Scientist: The target is a SinR family protein from Acinetobacter, possibly just one domain of it. Its sequence is MMKRRYIICLQNLTEEHNNKLREFFKSNGLGWWHWVGDTWFVTDSSDKFSAGDIRNKVKEIVPGERFVVVEINEKSDTWAGVTTNDPEKKMFSWFKKVWKK

The starting binder is an antibody Fv: VH: QVQLVQSGGGVVQPRRSLRLSCAASGFTFSKYDMHWVRQAPGKGLEWVAVIYAYTGEKYYADSVKGRFTVSRDNSKNTLYLQMNSLRAEDTSVYYCAREREDDPGMSNVQTVLDTWGQGTLVTVSS VL: QPVLTQPPSASGSPGQRVTISCSGSSSNIGIGGVNWYQQLPGTAPKLLIYSDDERASGVPDRFSGSKSGTSASLAISGLQSEDEAVYYCAAVDKNVGYNPVFGGGTKLTVL

In silico complex, binder last:
Amino acid sequence: MMKRRYIICLQNLTEEHNNKLREFFKSNGLGWWHWVGDTWFVTDSSDKFSAGDIRNKVKEIVPGERFVVVEINEKSDTWAGVTTNDPEKKMFSWFKKVWKK
Amino acid sequence: QVQLVQSGGGVVQPRRSLRLSCAASGFTFSKYDMHWVRQAPGKGLEWVAVIYAYTGEKYYADSVKGRFTVSRDNSKNTLYLQMNSLRAEDTSVYYCAREREDDPGMSNVQTVLDTWGQGTLVTVSS
Amino acid sequence: QPVLTQPPSASGSPGQRVTISCSGSSSNIGIGGVNWYQQLPGTAPKLLIYSDDERASGVPDRFSGSKSGTSASLAISGLQSEDEAVYYCAAVDKNVGYNPVFGGGTKLTVL
Repeated sequence: MMKRRYIICLQNLTEEHNNKLREFFKSNGLGWWHWVGDTWFVTDSSDKFSAGDIRNKVKEIVPGERFVVVEINEKSDTWAGVTTNDPEKKMFSWFKKVWKK
Repeated sequence: QVQLVQSGGGVVQPRRSLRLSCAASGFTFSKYDMHWVRQAPGKGLEWVAVIYAYTGEKYYADSVKGRFTVSRDNSKNTLYLQMNSLRAEDTSVYYCAREREDDPGMSNVQTVLDTWGQGTLVTVSS
Repeated sequence: QPVLTQPPSASGSPGQRVTISCSGSSSNIGIGGVNWYQQLPGTAPKLLIYSDDERASGVPDRFSGSKSGTSASLAISGLQSEDEAVYYCAAVDKNVGYNPVFGGGTKLTVL
């Protein structure tokens, strides 16, 4: 099963926007990571969505905002990050368990 | 202190209707997705329905689609399951369950049912 | 016909370690987190483990979970008589609209 990976660069999100995005992701089996501003990292294990499909739904949830959806296609991608206030090291565990799997 | 208290069960004849209630306390009910899960006598758990907190979207197991309706009244902190056209195979203990809130920054594609009601027996018998 | 497969029973003596397996597929365990529930006789299920290996609040550390590929395991060390219960694994399933499916349950007998 091929996992598709997206980065959604949004801005000016409210908590209402965040809750609606989470429900959209949940109902469609999308994993998500949202720790840096309004940028979301999203995984689709079902090969159901293109970047355009995600853009269309996000546009309904966050109307009137400028944003971009980028798909990452290479399995050789790497990541590295620095976090603070993460004593159980949960922020990066998601990249190991969900994103790179 | 988080609590789900259920009511509304009983014995009914096939093709009749029942409504189950699940009263919540000890948490902000309107923020949580809520589920129904059933267990036939001597059998395992079967997921039945969910209602989402924000959009109010509802999803059902195939075995109950078109016959059961989940709903919520946030002003009364109460979850409902309307069961129509009941069949013998609907005989079960019905549990309401609260879904755990995800960490605000990430989700591991899952449904975590962290609080369960005590269960309500529904018996569908001629 | 549970989507997730568990052995129907398991047993162990007090103080021993027991493991309960849960076998799924790329449509469920392979896409998301595995949860475990304990159901004591005559009671509602109780959450033990979520996200494969995270213990729920108040669950002793002698309960542990793990996942490898499309399979998961619950381990109970230091077995106690109050651990006698039915244990269910759960995950979301893409063919059920990413809603929960449960294993058939494993009845654990102590002694």

Where does it sit?

Colleague: Against a helix bearing Glu23, Lys26 and Ser27, and the following stretch through Trp32 to Trp35. Target residues go unprefixed, while H: and L: mark the heavy and light chains, numbered sequentially. All structures and outcomes here are predictions, and experiments might disagree.

Scientist: The starting design is our reference. Round one pairs L:p.Glu54His with L:p.Tyr98Pro. L:Glu54 has no lasting contact, while L:Tyr98 rests on Asn28 and Gly29 and hydrogen-bonds to Ser46. Stronger or weaker?

Colleague: Far weaker, by prediction, and the binder cannot be placed reliably. Losing the ring is the likelier cause, though neither replacement is isolated.

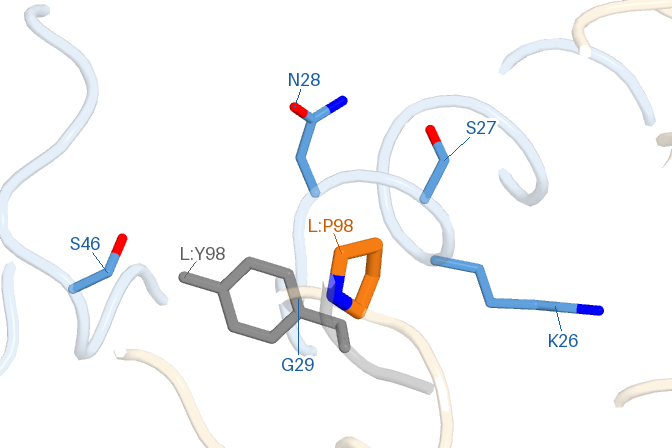
L:p.Tyr98Pro near Asn28, Gly29 and Ser46, with the old side chain gray, the new one orange and target residues blue. Dashes in these pictures mark polar contacts in a single prediction; the description keeps to bonds found in a majority of the models.

Scientist: Do H:p.Tyr59Lys and L:p.Ser51Asp improve binding? H:Tyr59 lies against Ser27, and L:Ser51 has no regular partner.

Colleague: No, predicted binding stays about the same, so the reference stands. The lysine still covers Ser27 and hydrogen-bonds to its backbone, perhaps making up for the ring.

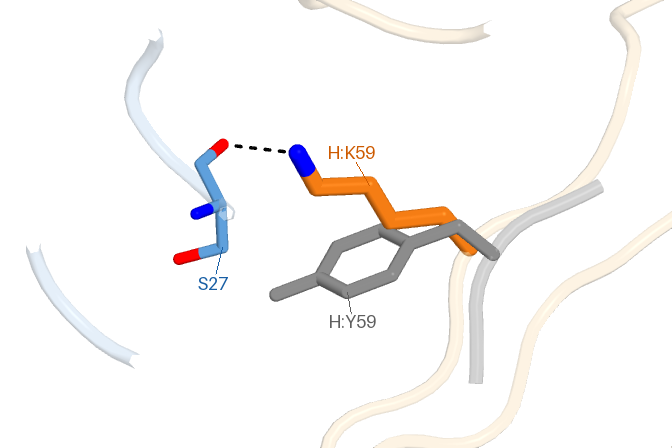
H:p.Tyr59Lys beside Ser27.

Scientist: In CDR-H3, H:Gly105 makes backbone hydrogen bonds with His34 and Trp35. True or false: H:p.Gly105Asp costs binding.

Colleague: True, the predicted loss is large, and no trustworthy pose emerges. A charged side chain may fit poorly where the backbones approach so closely.

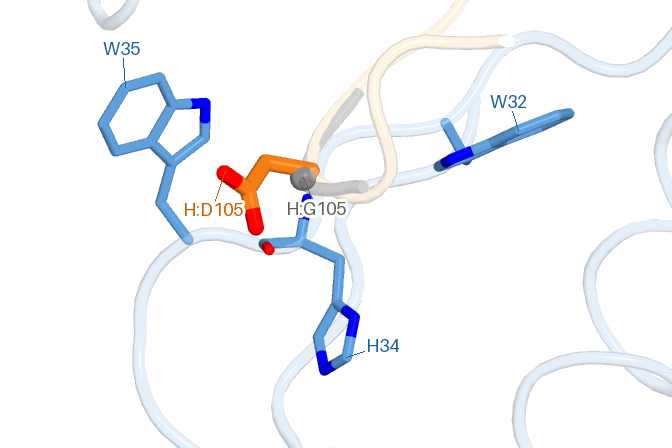
H:p.Gly105Asp with Trp32, His34 and Trp35.

Scientist: Its neighbour H:Met106 leans on Trp33. Would H:p.Met106Gln loosen the hold?

Colleague: No, the modelled hold is about unchanged. Glutamine touches Trp33 and Trp94 and hydrogen-bonds to Trp35 and the Lys90 backbone. Extra contacts bring no clear gain, so methionine stays.

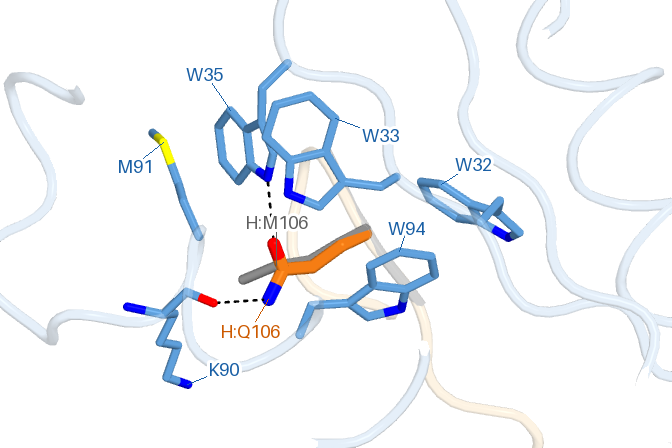
H:p.Met106Gln among Trp33, Trp35, Lys90 and Trp94.

Scientist: In CDR-H1, H:Asp33 forms a salt bridge with Lys26 but sits near the like-charged Glu23. Does H:p.Asp33Tyr leave binding intact or change it?

Colleague: It changes it for the better in the prediction, giving a new reference. Tyrosine lies against both residues and hydrogen-bonds to Glu23. Relieving the repulsion and adding packing apparently outweigh the lost salt bridge.

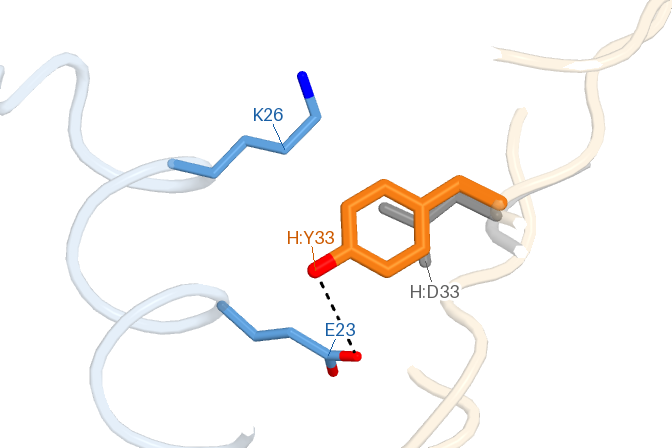
H:p.Asp33Tyr beside Glu23 and Lys26.

Scientist: Are H:p.Ala53Lys and L:p.Tyr98Phe likely to hurt? H:Ala53 only grazes Glu23, and L:Tyr98 has its ring on Asn28 and Gly29 and its hydrogen bond to Ser46.

Colleague: No, they are expected to help, and both enter the reference. Phenylalanine rests on all three residues, so the hydroxyl seems dispensable. The lysine scarcely reaches Glu23, though its charge may suit that neighbourhood. The credit can't be divided.

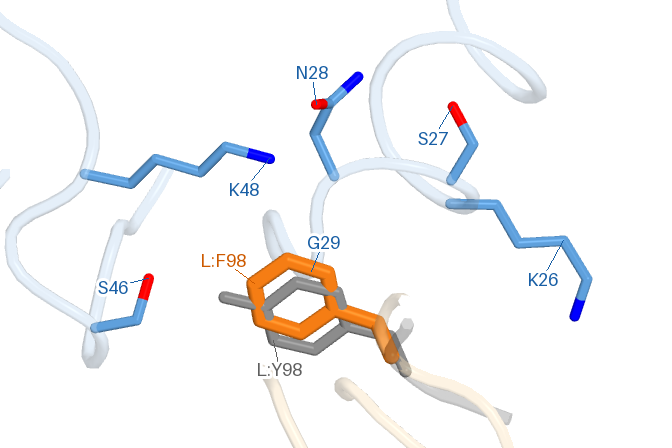
L:p.Tyr98Phe with Asn28, Gly29, Ser46 and Lys48.

Scientist: Next come H:p.Asp102Pro and H:p.Gly105Leu. H:Asp102 brushes Trp32, and H:Gly105 bonds through its backbone to His34 and Trp35. Stronger or weaker than the reference?

Colleague: Weaker, as modelled. Leucine keeps the His34 bond and leans on Trp35, but H:Pro104 loses its packing there, and the new proline has no stable contact. Both replacements restrict the backbone, which may distort the loop.

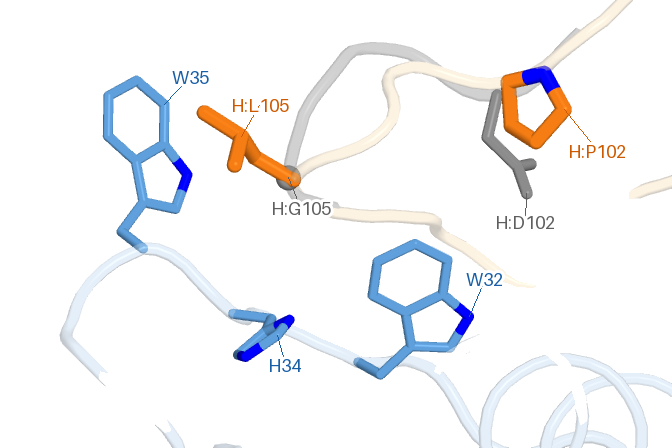
H:p.Gly105Leu and H:p.Asp102Pro near Trp32, His34 and Trp35.

Scientist: H:Tyr54 covers Asn19 and Glu23, and L:Ile31 touches Ser45 and Ser46. Do H:p.Tyr54Glu and L:p.Ile31Gln improve binding?

Colleague: No, predicted binding falls. Glutamate hydrogen-bonds to Asn19 but approaches the negative Glu16, and H:Tyr33 loses its bond to Glu23. Glutamine keeps only Ser45. Repulsion and reduced packing could both contribute.

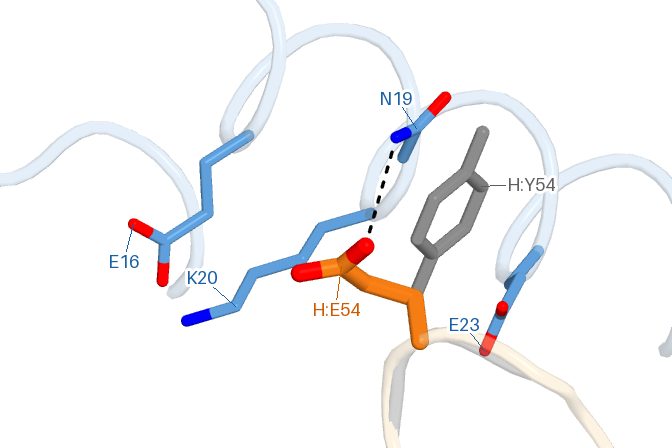
H:p.Tyr54Glu near Glu16, Asn19 and Glu23, with the old binder overlaid on the new pose.

Scientist: H:Ser107 touches Trp32 and pairs with its backbone, while L:Asp52 has no persistent contact. True or false: H:p.Ser107Gly with L:p.Asp52Asn costs binding.

Colleague: False, the pair gains predicted binding and joins the reference. Glycine keeps the backbone bond without the packing, and asparagine finds no partner. These contacts don't explain the gain, and either replacement could be responsible.

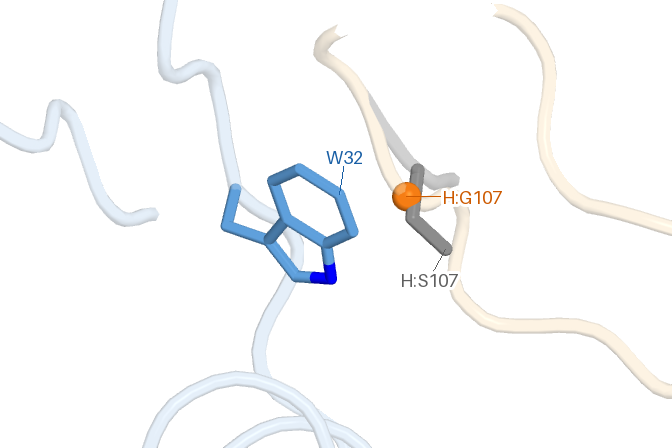
H:p.Ser107Gly beside Trp32.

Scientist: Would H:p.Tyr33Val with H:p.Tyr54Asp loosen the hold? H:Tyr33 spans Glu23 and Lys26, and H:Tyr54 covers Asn19 and Glu23.

Colleague: Yes, the computed hold is far looser. Valine hardly reaches Glu23, and aspartate puts a negative charge beside it. As with glutamate at that position, an acid probably suits this acidic patch poorly, though the lost H:Tyr33 ring may matter as much.

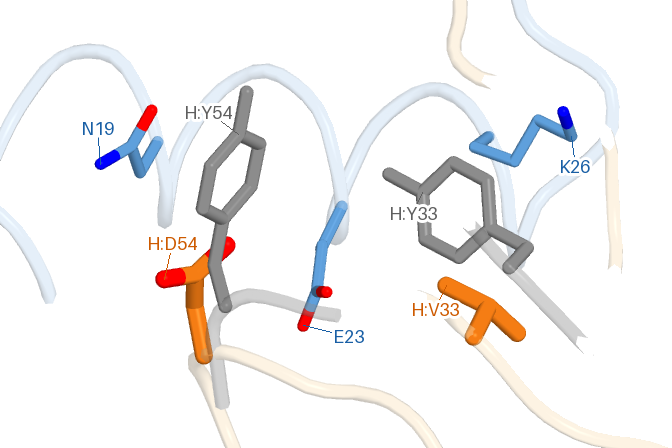
H:p.Tyr54Asp and H:p.Tyr33Val with Asn19, Glu23 and Lys26.

Scientist: L:Phe98 now contacts Asn28, Gly29, Ser46 and Lys48. Does L:p.Phe98Ile leave binding intact?

Colleague: It changes it greatly for the worse, by prediction. Isoleucine loses those contacts and touches Ser27 instead. Taken with the proline round, this suggests the spot needs a flat aromatic ring, and hydrophobicity alone won't do.

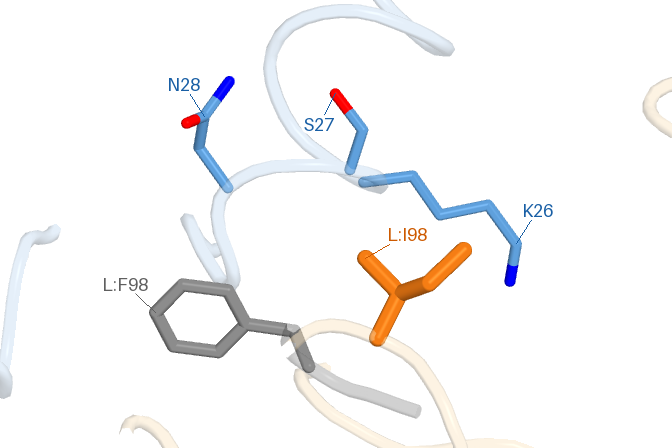
L:p.Phe98Ile near Lys26, Ser27 and Asn28, with the old binder overlaid on the new pose.

Scientist: L:Gly30, in CDR-L1, makes no consistent contact. Is L:p.Gly30Ala likely to hurt?

Colleague: No, the predicted interaction is about the same. Alanine doesn't engage the target either, so its methyl group seems harmless. The reference keeps glycine.

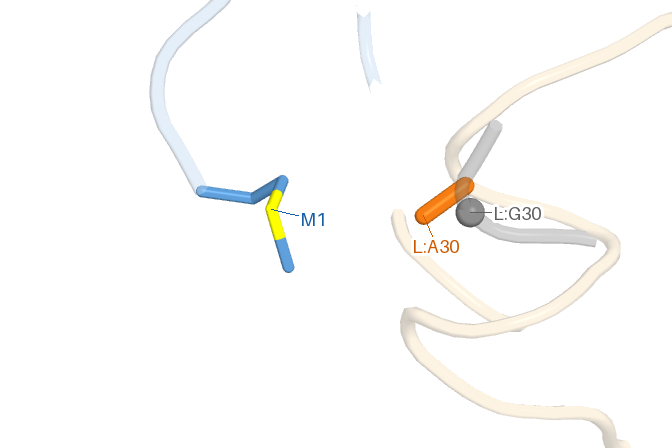
L:p.Gly30Ala shown with the target's Met1.

Scientist: H:Glu99 forms a salt bridge with Lys26. Is H:p.Glu99Arg stronger or weaker?

Colleague: It is predicted to be weaker. Arginine lies against Lys26, so attraction presumably gives way to repulsion between positive charges.

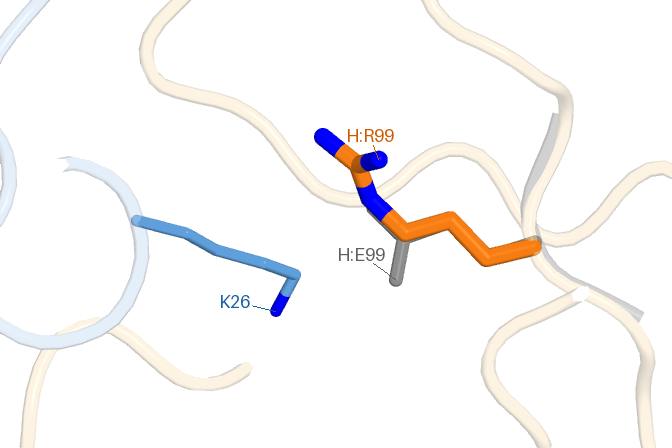
H:p.Glu99Arg beside Lys26.

Scientist: H:Tyr59 and L:Gly97 now each just skim Ser27. Do H:p.Tyr59Ser and L:p.Gly97Asp improve binding?

Colleague: No, modelled binding drops. Serine loses touch, aspartate still only skims Ser27, and H:Tyr33 loses its bond to Glu23. Lysine seemed tolerated at the heavy-chain position, so length may matter there, but these faint contacts don't settle the cause.

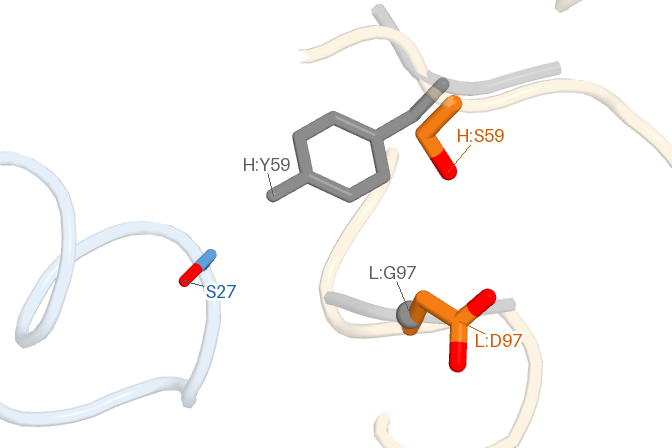
L:p.Gly97Asp and H:p.Tyr59Ser around Ser27.

Scientist: H:Pro104 rests on Trp35 and bonds to it through its backbone, and H:Val109 sits on Gly29 and Leu30. True or false: H:p.Pro104Trp with H:p.Val109Phe costs binding.

Colleague: True, predicted binding falls steeply. Tryptophan touches Trp35 without the hydrogen bond, phenylalanine extends to Gly31, and L:Phe98 leaves Ser46. The added bulk may push the loop out of its close fit.

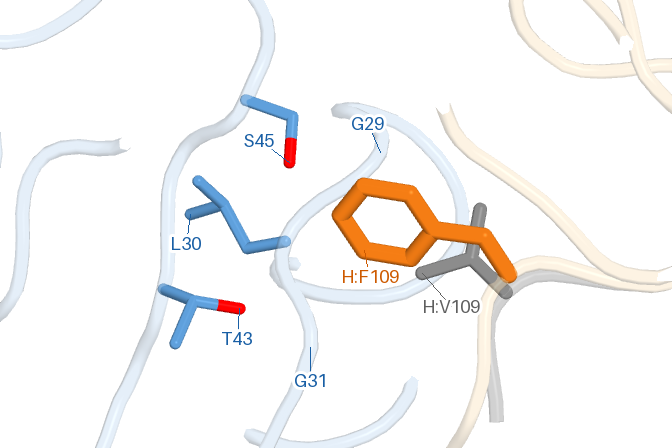
H:p.Val109Phe near Gly29, Leu30 and Gly31, with the old binder overlaid on the new pose.

Scientist: H:Tyr52 covers Glu23, Lys26 and Ser27 and hydrogen-bonds to the Ser27 backbone, while H:Glu99 pairs with Lys26. Would H:p.Tyr52His with H:p.Glu99Tyr loosen the hold?

Colleague: Yes, the expected hold is much looser, with no dependable pose. Removing the salt bridge probably contributes, as with arginine, and histidine may be too short to stand in for tyrosine.

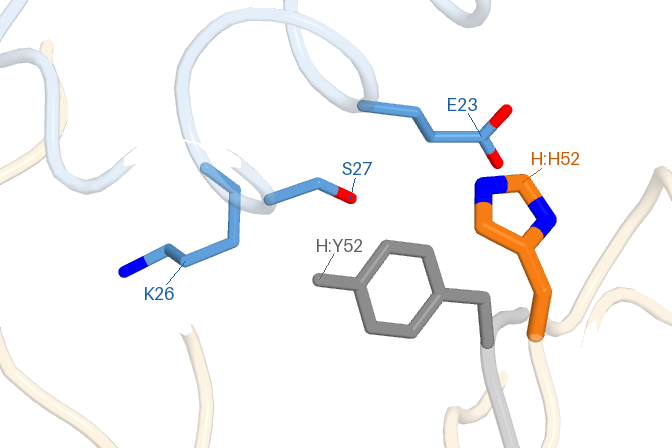
H:p.Tyr52His with Glu23, Lys26 and Ser27.

Scientist: Which design is best overall?

Colleague: The reference from round nine, carrying H:p.Asp33Tyr, H:p.Ala53Lys, H:p.Ser107Gly, L:p.Asp52Asn and L:p.Tyr98Phe. It is predicted to bind far better than the start, with moderate confidence in its interface. Its sequence is VH: QVQLVQSGGGVVQPRRSLRLSCAASGFTFSKYYMHWVRQAPGKGLEWVAVIYKYTGEKYYADSVKGRFTVSRDNSKNTLYLQMNSLRAEDTSVYYCAREREDDPGMGNVQTVLDTWGQGTLVTVSS VL: QPVLTQPPSASGSPGQRVTISCSGSSSNIGIGGVNWYQQLPGTAPKLLIYSNDERASGVPDRFSGSKSGTSASLAISGLQSEDEAVYYCAAVDKNVGFNPVFGGGTKLTVL

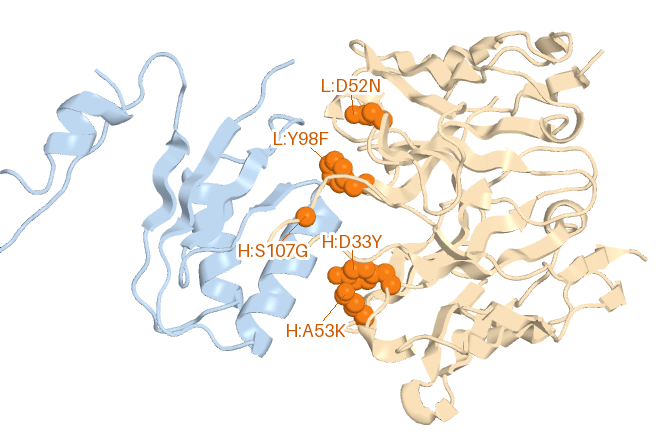
The final complex, with the target pale blue, the binder pale orange and side chains that differ from the start as orange spheres.

Scientist: So what does this target want?

Colleague: The predictions favor tyrosines at H:33, H:52 and H:54 against the helix, an acid at H:99 for Lys26, and an aromatic ring at L:98 over Asn28 and Gly29. Along the stretch from Gly29 to Trp35, they favor a compact CDR-H3, with H:Pro104, H:Gly105 and H:Gly107 making backbone hydrogen bonds and H:Val109 packing alongside. H:106 accepts methionine or glutamine. They argue against acids near Glu16 and Glu23, a positive charge facing Lys26, a nonaromatic residue at L:98, and charge at H:105 or added bulk in that closely fitted loop, although several of these lessons rest on paired replacements.